Nanobody design review: the strand and loop site of a tail assembly chaperone

The target is a tail assembly chaperone, or possibly one domain of it; such proteins help build the tails of bacteriophages. The binder is a nanobody (VHH), and both chains are numbered sequentially from their first residue.

Target, tail assembly chaperone: MTEPKSFDIDGVTYNMNLANALPAWAVLKKAGKLFKGIGNADIVGKDNKVDGKKAMLVILDAVLDNAGSDEVTAIEDLIFKNTVVVVNGTPRKLGDVKDQHFNQYRSHILPILKEGLLFQFADFFKGNGLSGIAGLAMPSTK

Starting nanobody: QVQLQESGGGLVQAGGSLRLSCAASGSITSDSLMGWYRQAPGKQREFVAISDTEFSFYAGSVKGRFTISRDNAKNTVYLQMNSLEPEDTAVYYCNVYNRKKEYWGQGTQVTVSA

Computed backbone of the complex, before any changes:
């Protein structure tokens, strides 16, 4: 998980670098209320343990439902800050060019958010690290 | 504004090493993208390496041989160039991209002989 992740959408190359752990953790703590849906146990994998990828897909739904919140903005900023976009051979930080870039590539916003959530945060939900976050973010609601 | 001064270019035999330096004067931030481009005779300028304080990104042709680093206290970016090949011969330009503004140095010549 320490190697950069590269992917292409419509001929545009994106390269994500893993954020330092403590800054990413700070974003998760600020976004704790987006974890309300995790408590429904639809994030359990085949080994009967919490699957980090399934957990992040639940978080993506919460991000979409809460667009415009400070919590979602913090997640977006971390992802865009740590993503390099290459257009015509010229690399730029996506966070530095996002307004102009997404005006041209609107359909790239959601795929980038999905890939960024998975790449930046899924490892916090592996093993023993998940029990602390899940307990704090799981309200008894239905 | 930002002024850039490169140094460290020169002539070196294939397989050798050079270290380029670029000192920035003026107002830059830690989240500025600093890096190196190069232009060989008869070719378009191409990306080599960029960095901020948290990550580095390299062109495929130099990955594993070149290492970019920054000294934020000195506002200086370095390019350690190892295992140099004749194809690395070019003018190397320092570049800073900050808040939609881009700054270039005057370039330093690197020549790699067989």
């Amino acid at each position: 998980m320490t190697e950069p992740k590269s992917f292409d959408i419509d001929g545009v190359t994106y390269n994500m670098n893993l954020a330092n752990a403590l800054p990413a953790w700070a974003v998760l703590k600020k976004a704790g209320k987006l974890f309300k849906g995790i408590g429904n146990a639809d994030i359990v994998g085949k080994d009967n343990k919490v699957d980090g990828k399934k957990a992040m897909l639940v978080i993506l739904d919460a991000v979409l439902d809460n667009a415009g919140s400070d919590e979602v903005t913090a997640i977006e900023d971390l992802i865009f800050k740590n993503t390099v976009v290459v257009v015509n051979g010229t690399p730029r930080k996506l966070g530095d060019v996002k307004d102009q870039h997404f005006n041209q590539y609107r359909s790239h916003i959601l795929p980038i958010l999905k890939e960024g959530l998975l790449f930046q945060f899924a490892d916090f939900f592996k093993g023993n690290g998940l029990s602390g976050i899940a307990g704090l973010a799981m309200p008894s609601t239905k | 504004q930002v002024q850039l001064q490169e140094s460290g270019g020169g002539l070196v035999q294939a397989g050798g090493s050079l270290r380029l330096s670029c000192a920035a004067s003026g107002s830059i931030t830690s989240d500025s993208l600093m890096g190196w481009y190069r232009q060989a005779p008869g070719k378009q300028r191409e990306f080599v390496a960029i960095s901020d304080t948290e990550f580095s990104f390299y062109a495929g042709s130099v990955k594993g041989r070149f290492t970019i680093s920054r000294d934020n206290a000195k506002n200086t970016v370095y390019l350690q160039m190892n295992s140099l090949e004749p194809e690395d011969t070019a003018v190397y330009y320092c570049n800073v991209y900050n808040r939609k503004k881009e700054y270039w140095g005057q370039g330093t010549q690197v020549t790699v002989s067989a």

The structures here are computer models, and every statement about binding is inferred from them; nothing was measured.

The site combines a target loop (N17 to N20), the strand residues N15, V84, V86, T90, P91, R92 and K93, and the helix residues K81, N82, D96 and V97. It offers a greasy patch around V84, V86 and P91, bordered by the positive charges of K81, R92 and K93. In the starting model, the nanobody's F47, I50, F55 and F57 cover the apolar part, with F55 also reaching N17 and K93. Its acids pair with the bases: D52 with K93, E54 with K81, and E102 with R92. L33 lies against R92 and K93, Y97 against R92, and the backbone of D31 hydrogen-bonds to K93. Each mutant below is compared with the incumbent, the best design up to that point, which at first is the starting nanobody.

1. The first mutant carried two CDR2 substitutions, D52Y and E54D. In the incumbent, D52 packed against target K93 and formed a salt bridge with it, while E54 bridged to K81. Tyrosine removes the charge at 52; aspartate keeps it at 54 on a shorter side chain. The pair was predicted to be severely damaging, and the model no longer placed the nanobody confidently. Losing the negative partner for K93 may have contributed, but the two effects cannot be separated. The incumbent stayed.

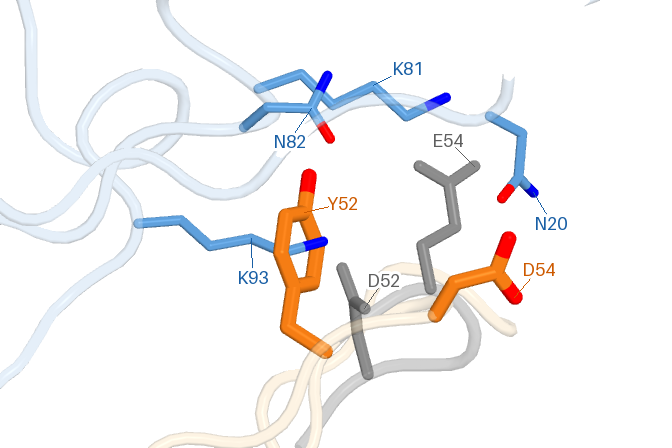
Substitutions D52Y and E54D near target residues N20, K81, N82 and K93, with old side chains gray, new ones orange and the target blue, laid onto the earlier design's pose. Here and below, any dashes link polar atoms that lie close in one sampled model; the text goes by what most predictions agree on, which may be fewer bonds.

2. Next came L33D in CDR1 with D52E in CDR2. L33 had rested on target R92 and K93, and D52 had held its salt bridge to K93. Both new residues are acidic and face a basic stretch of the target. Predicted affinity was nevertheless far lower, with no reliable placement of the complex. Charge alone evidently did not secure this corner, though the model does not show which substitution did the harm. Neither was kept.

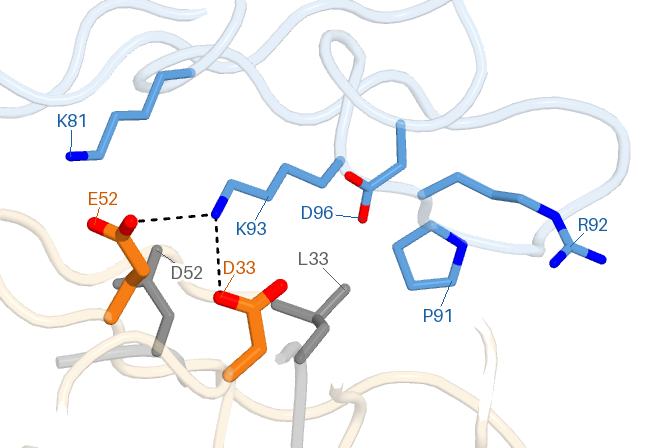
Substitutions L33D and D52E, with target residues K81, P91, R92, K93 and D96.

3. This mutant had one substitution, F55N in CDR2. F55 had packed against target N17, V84 and K93, and asparagine is both smaller and polar. The result was a large predicted loss, and the modelled interface could not be trusted. The likely reason is the loss of broad aromatic surface that asparagine cannot replace. F55 remained in the incumbent.

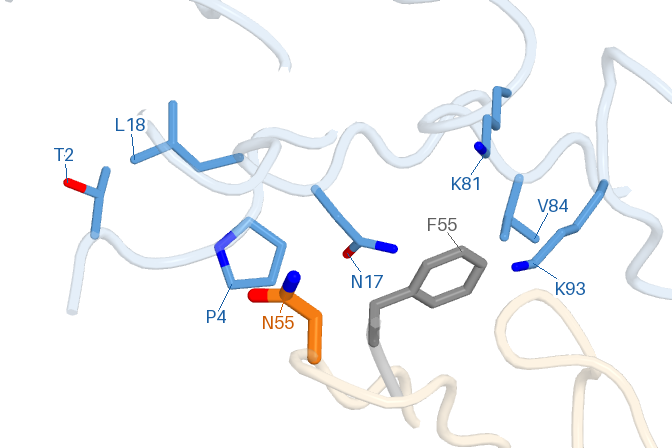
Substitution F55N, with target residues N17, L18, K81, V84 and K93 among those drawn.

4. Two aromatic positions changed together: F57Y in CDR2 and Y97L in CDR3. F57 had covered target N15, V84, V86 and P91, while Y97 had packed on R92. The first substitution adds a hydroxyl to a ring; the second removes a ring altogether. Together they were predicted to be severely damaging, without a dependable pose to interpret. Blame cannot be assigned between them from this mutant, and the incumbent was unchanged.

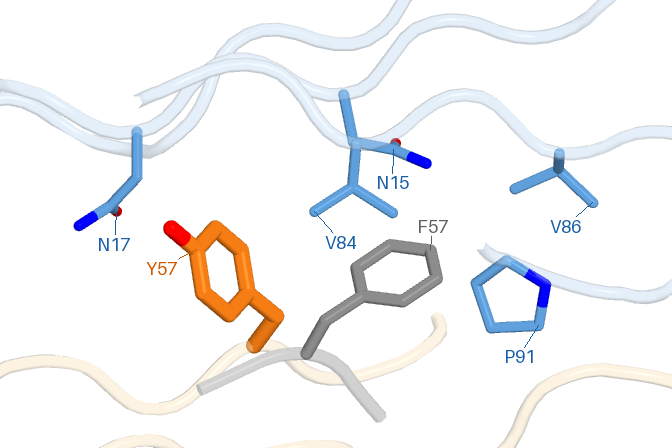
Substitution F57Y, with target residues N15, N17, V84, V86 and P91.

5. Y97L appeared again, this time with F57I. The old contacts were the same: F57 on the apolar patch of the target and Y97 on R92. Isoleucine stays greasy but gives up the flat ring. Again the predicted loss was large and the docking uncertain. Both aromatic rings were gone, so either loss, or their combination, could be responsible. The incumbent carried on with F57 and Y97.

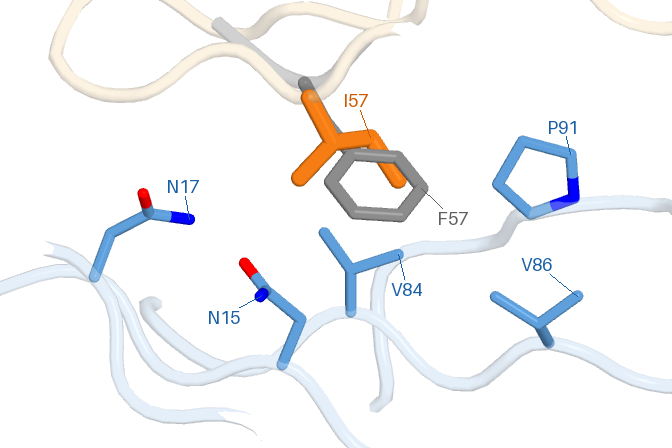
Substitution F57I beside target residues N15, N17, V84, V86 and P91, laid onto the earlier design's pose.

6. L33G changed CDR1 alone. L33 had lain against target R92 and K93, and glycine has no side chain with which to do so. Predicted affinity fell sharply, and the model lost its confident arrangement. The missing apolar bulk is the probable cause, so L33 was retained.

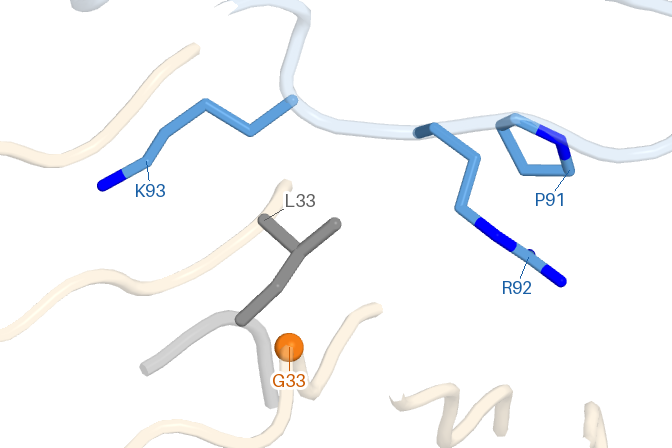
Substitution L33G, with target residues P91, R92 and K93.

7. Y97K tested CDR3 by itself. Y97 had packed on target R92; lysine is long enough to reach outward but brings a positive charge. This was a plain predicted loss, less severe than those before it, again without a pose firm enough to read contacts from. Placing lysine near R92 probably sets like charges against each other. The incumbent kept its tyrosine.

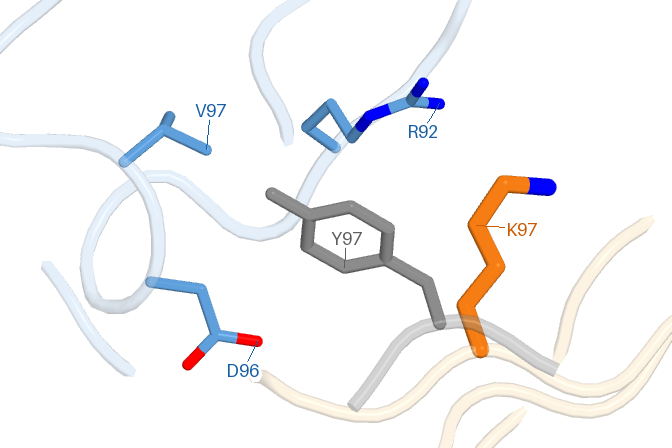
Substitution Y97K, with target residues R92, D96 and V97.

8. I50T in CDR2 was paired with Y97D in CDR3. I50 had packed on target P91 and Y97 on R92. Aspartate could in principle attract R92, while threonine is smaller and more polar than isoleucine. The combination was predicted to be strongly damaging, and no trustworthy interface emerged. Any attraction to R92 did not rescue it, but the separate effects remain unknown. Both substitutions were dropped.

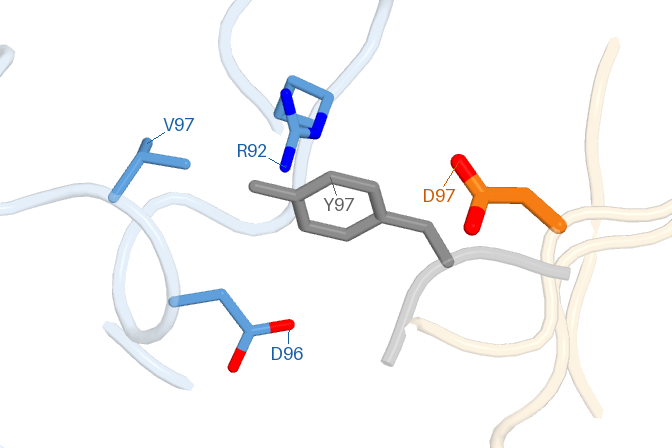
Substitution Y97D, with target residues R92, D96 and V97.

9. Neighbouring CDR2 residues changed in E54H and F55W. E54 had formed a salt bridge with target K81, and F55 had packed on N17, V84 and K93. The predicted gain was large, and this mutant became the incumbent. H54 gave up the salt bridge but packed on A19 and N20, and its side chain hydrogen-bonded to N20 and to the backbone of L18 and N20. W55 kept the old packing, added N82 and hydrogen-bonded to it. Tryptophan's larger aromatic surface and histidine's polar ring both suit these contacts, though the shares of the gain are unresolved.

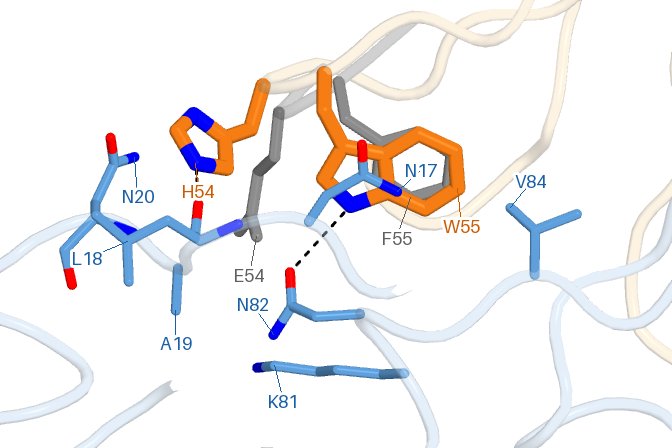
Substitutions E54H and F55W, with target residues N17, L18, A19, N20, K81, N82 and V84.

10. R99P changed CDR3 in the new incumbent. R99 had made no steady contact with the target, so its charge was not doing visible work there. The substitution was predicted to be advantageous, by a plain margin, and was carried forward. P99 now packed on target D96. That small contact may help, but it is not clear that it explains the whole gain.

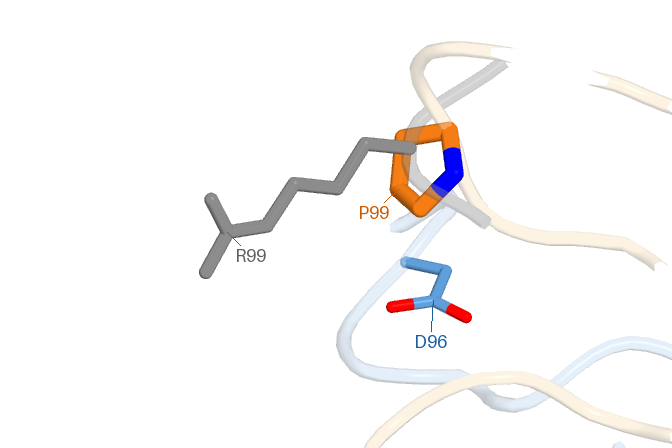
Substitution R99P beside target residue D96.

11. L33V in CDR1 came with T53G in CDR2. In this incumbent L33 packed on target K93, while T53 had no steady contact. Predicted affinity was again plainly higher, and both substitutions were kept. V33 still packed on K93, and G53 touched nothing steadily. Elsewhere, Y97 gained packing on V97, W55 exchanged its hydrogen bond to N82 for one to the backbone of K81, and H54 lost its hydrogen bond to N20. These mixed shifts do not reveal which substitution helped.

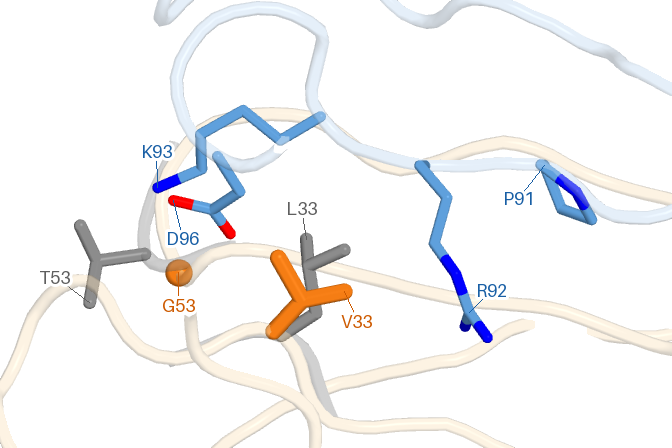
Substitutions L33V and T53G, with target residues P91, R92, K93 and D96.

12. F57K was a single CDR2 substitution. F57 still covered target N15, V84, V86 and P91, and lysine would put a charge there. The predicted loss was large, with the binding arrangement no longer settled. A positive charge is a poor match for the apolar surface of V84, V86 and P91, which probably accounts for it. F57 stayed.

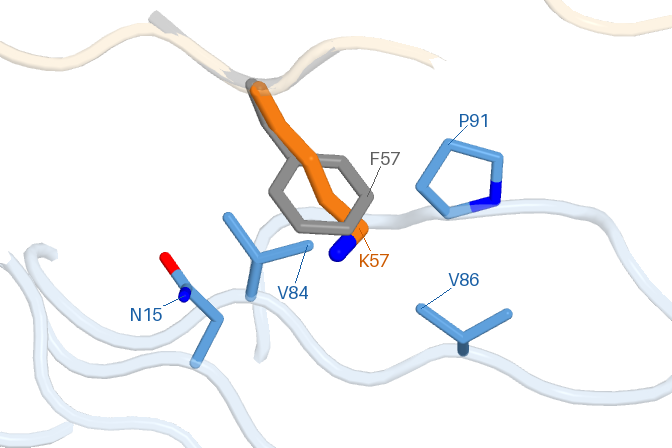
Substitution F57K beside target residues N15, V84, V86 and P91, laid onto the earlier design's pose.

13. D31M in CDR1 was joined by E102D in CDR3. D31 had used its backbone to hydrogen-bond to target K93, and E102 had bridged to R92. Together they were predicted to be tolerated, with essentially no change in rank. M31 kept only a marginal contact with K93, whereas D102 preserved the salt bridge. Retaining the negative charge opposite R92 is a plausible reason. With no improvement, the incumbent remained as it was.

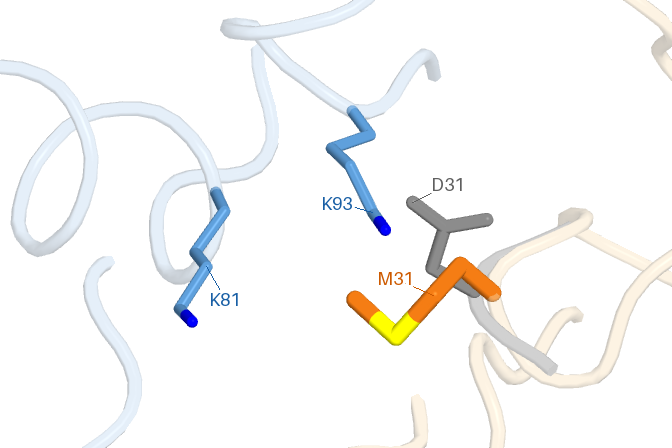
Substitution D31M, with target residues K81 and K93.

14. I50N changed one CDR2 residue. I50 had packed on target P91, and asparagine swaps a greasy side chain for a polar one. It was predicted to be severely damaging, and the model offered no firm placement. Loss of apolar contact with P91 is the likely explanation. The incumbent kept I50.

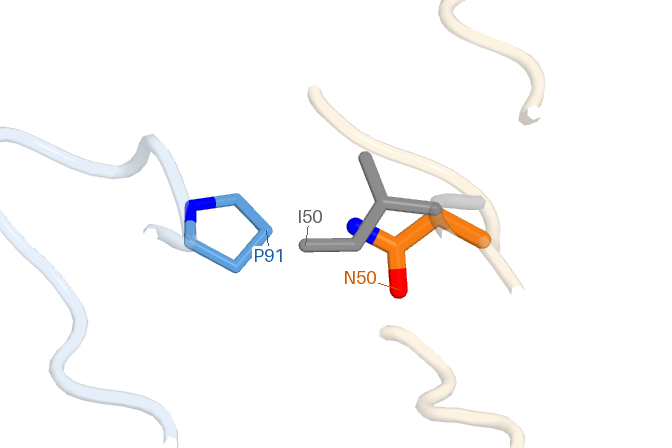
Substitution I50N beside target residue P91.

15. Two adjacent CDR3 substitutions followed, N98Y and P99V. N98 had made only slight contact with target D96, while P99 had packed on it. The prediction was a near tie, so the incumbent was not replaced. Neither Y98 nor V99 touched the target steadily, and the D31 backbone hydrogen bond to K93 also disappeared. These contacts therefore seem to contribute little, or their loss was offset in a way the model does not show.

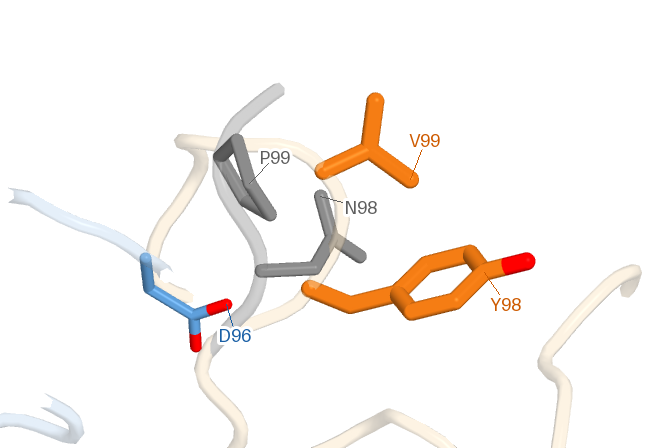
Substitutions N98Y and P99V beside target residue D96.

16. F57Y returned, now in the improved incumbent and paired with E102D. F57 packed on target N15, V84, V86 and P91, and E102 bridged to R92. Predicted affinity was about level. Y57 retained all the packing of F57, and D102 kept the salt bridge. The ring and the negative charge both survived, which fits the neutral result. The incumbent was left unchanged.

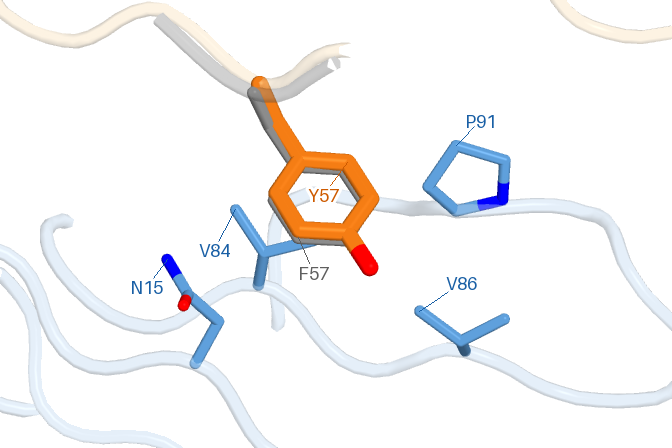
Substitution F57Y, with target residues N15, V84, V86 and P91.

17. This mutant combined I50V with W55E, both in CDR2. I50 had packed on target P91; W55 had covered N17, N82, V84 and K93 and hydrogen-bonded to the backbone of K81. Valine is a little smaller but still greasy, while glutamate replaces an aromatic ring with a negative charge. A large predicted loss followed, with no secure pose. Loss of the tryptophan surface is a likely contributor, but I50V was not tested alone. Neither substitution was adopted.

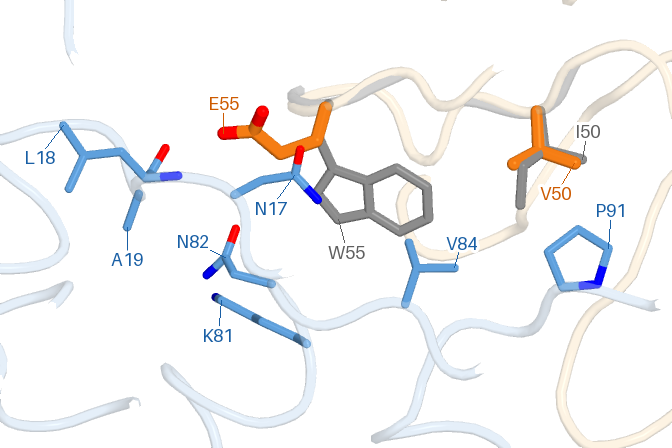
Substitutions I50V and W55E, with target residues N17, K81, N82, V84 and P91 among those drawn, laid onto the earlier design's pose.

The overall best is therefore the mutant from trial 11, carrying L33V, T53G, E54H, F55W and R99P. It is predicted to bind far better than the starting nanobody, in a confidently modelled complex.

Final nanobody: QVQLQESGGGLVQAGGSLRLSCAASGSITSDSVMGWYRQAPGKQREFVAISDGHWSFYAGSVKGRFTISRDNAKNTVYLQMNSLEPEDTAVYYCNVYNPKKEYWGQGTQVTVSA

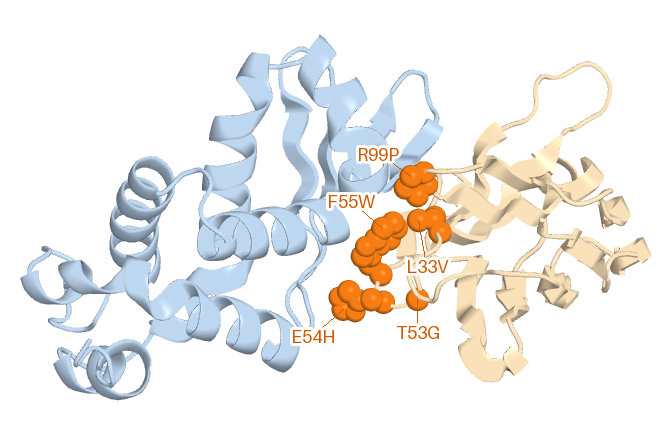
The whole final complex, with the target pale blue, the nanobody pale orange and the side chains that differ from the start shown as orange spheres.

What this target wants, as far as the predictions go, is a greasy, aromatic CDR2 framed by a few well-placed charges. Binder position 57 should carry an aromatic ring over target V84, V86 and P91: phenylalanine served throughout, tyrosine was tolerated in the improved design, and lysine was strongly disfavoured. Position 55 favors a large aromatic, with tryptophan in the best design; asparagine failed alone, and glutamate failed in a pair. Position 50 favors isoleucine against P91, and asparagine there should be avoided.

Position 54 accepted histidine facing the L18 to N20 loop, though only alongside W55, so its own value is unproven. At position 33, a modest apolar side chain against K93 appears to suffice: leucine and valine both worked, while glycine did not. Position 97 is best left as tyrosine near R92, since lysine was unfavorable and leucine and aspartate appeared only in losing pairs.

For charge, the predictions favor an acid at 102 opposite R92, where glutamate and aspartate performed alike. D52 pairs with K93 in the best design, and both mutants that changed it lost heavily, though never on their own. Position 99 improved when arginine became proline, yet valine alongside N98Y ranked about level, so contact with D96 looks optional. The backbone hydrogen bond from D31 also seems dispensable. The clearest things to avoid are polar or charged replacements in the apolar center of CDR2, and a bare glycine at 33.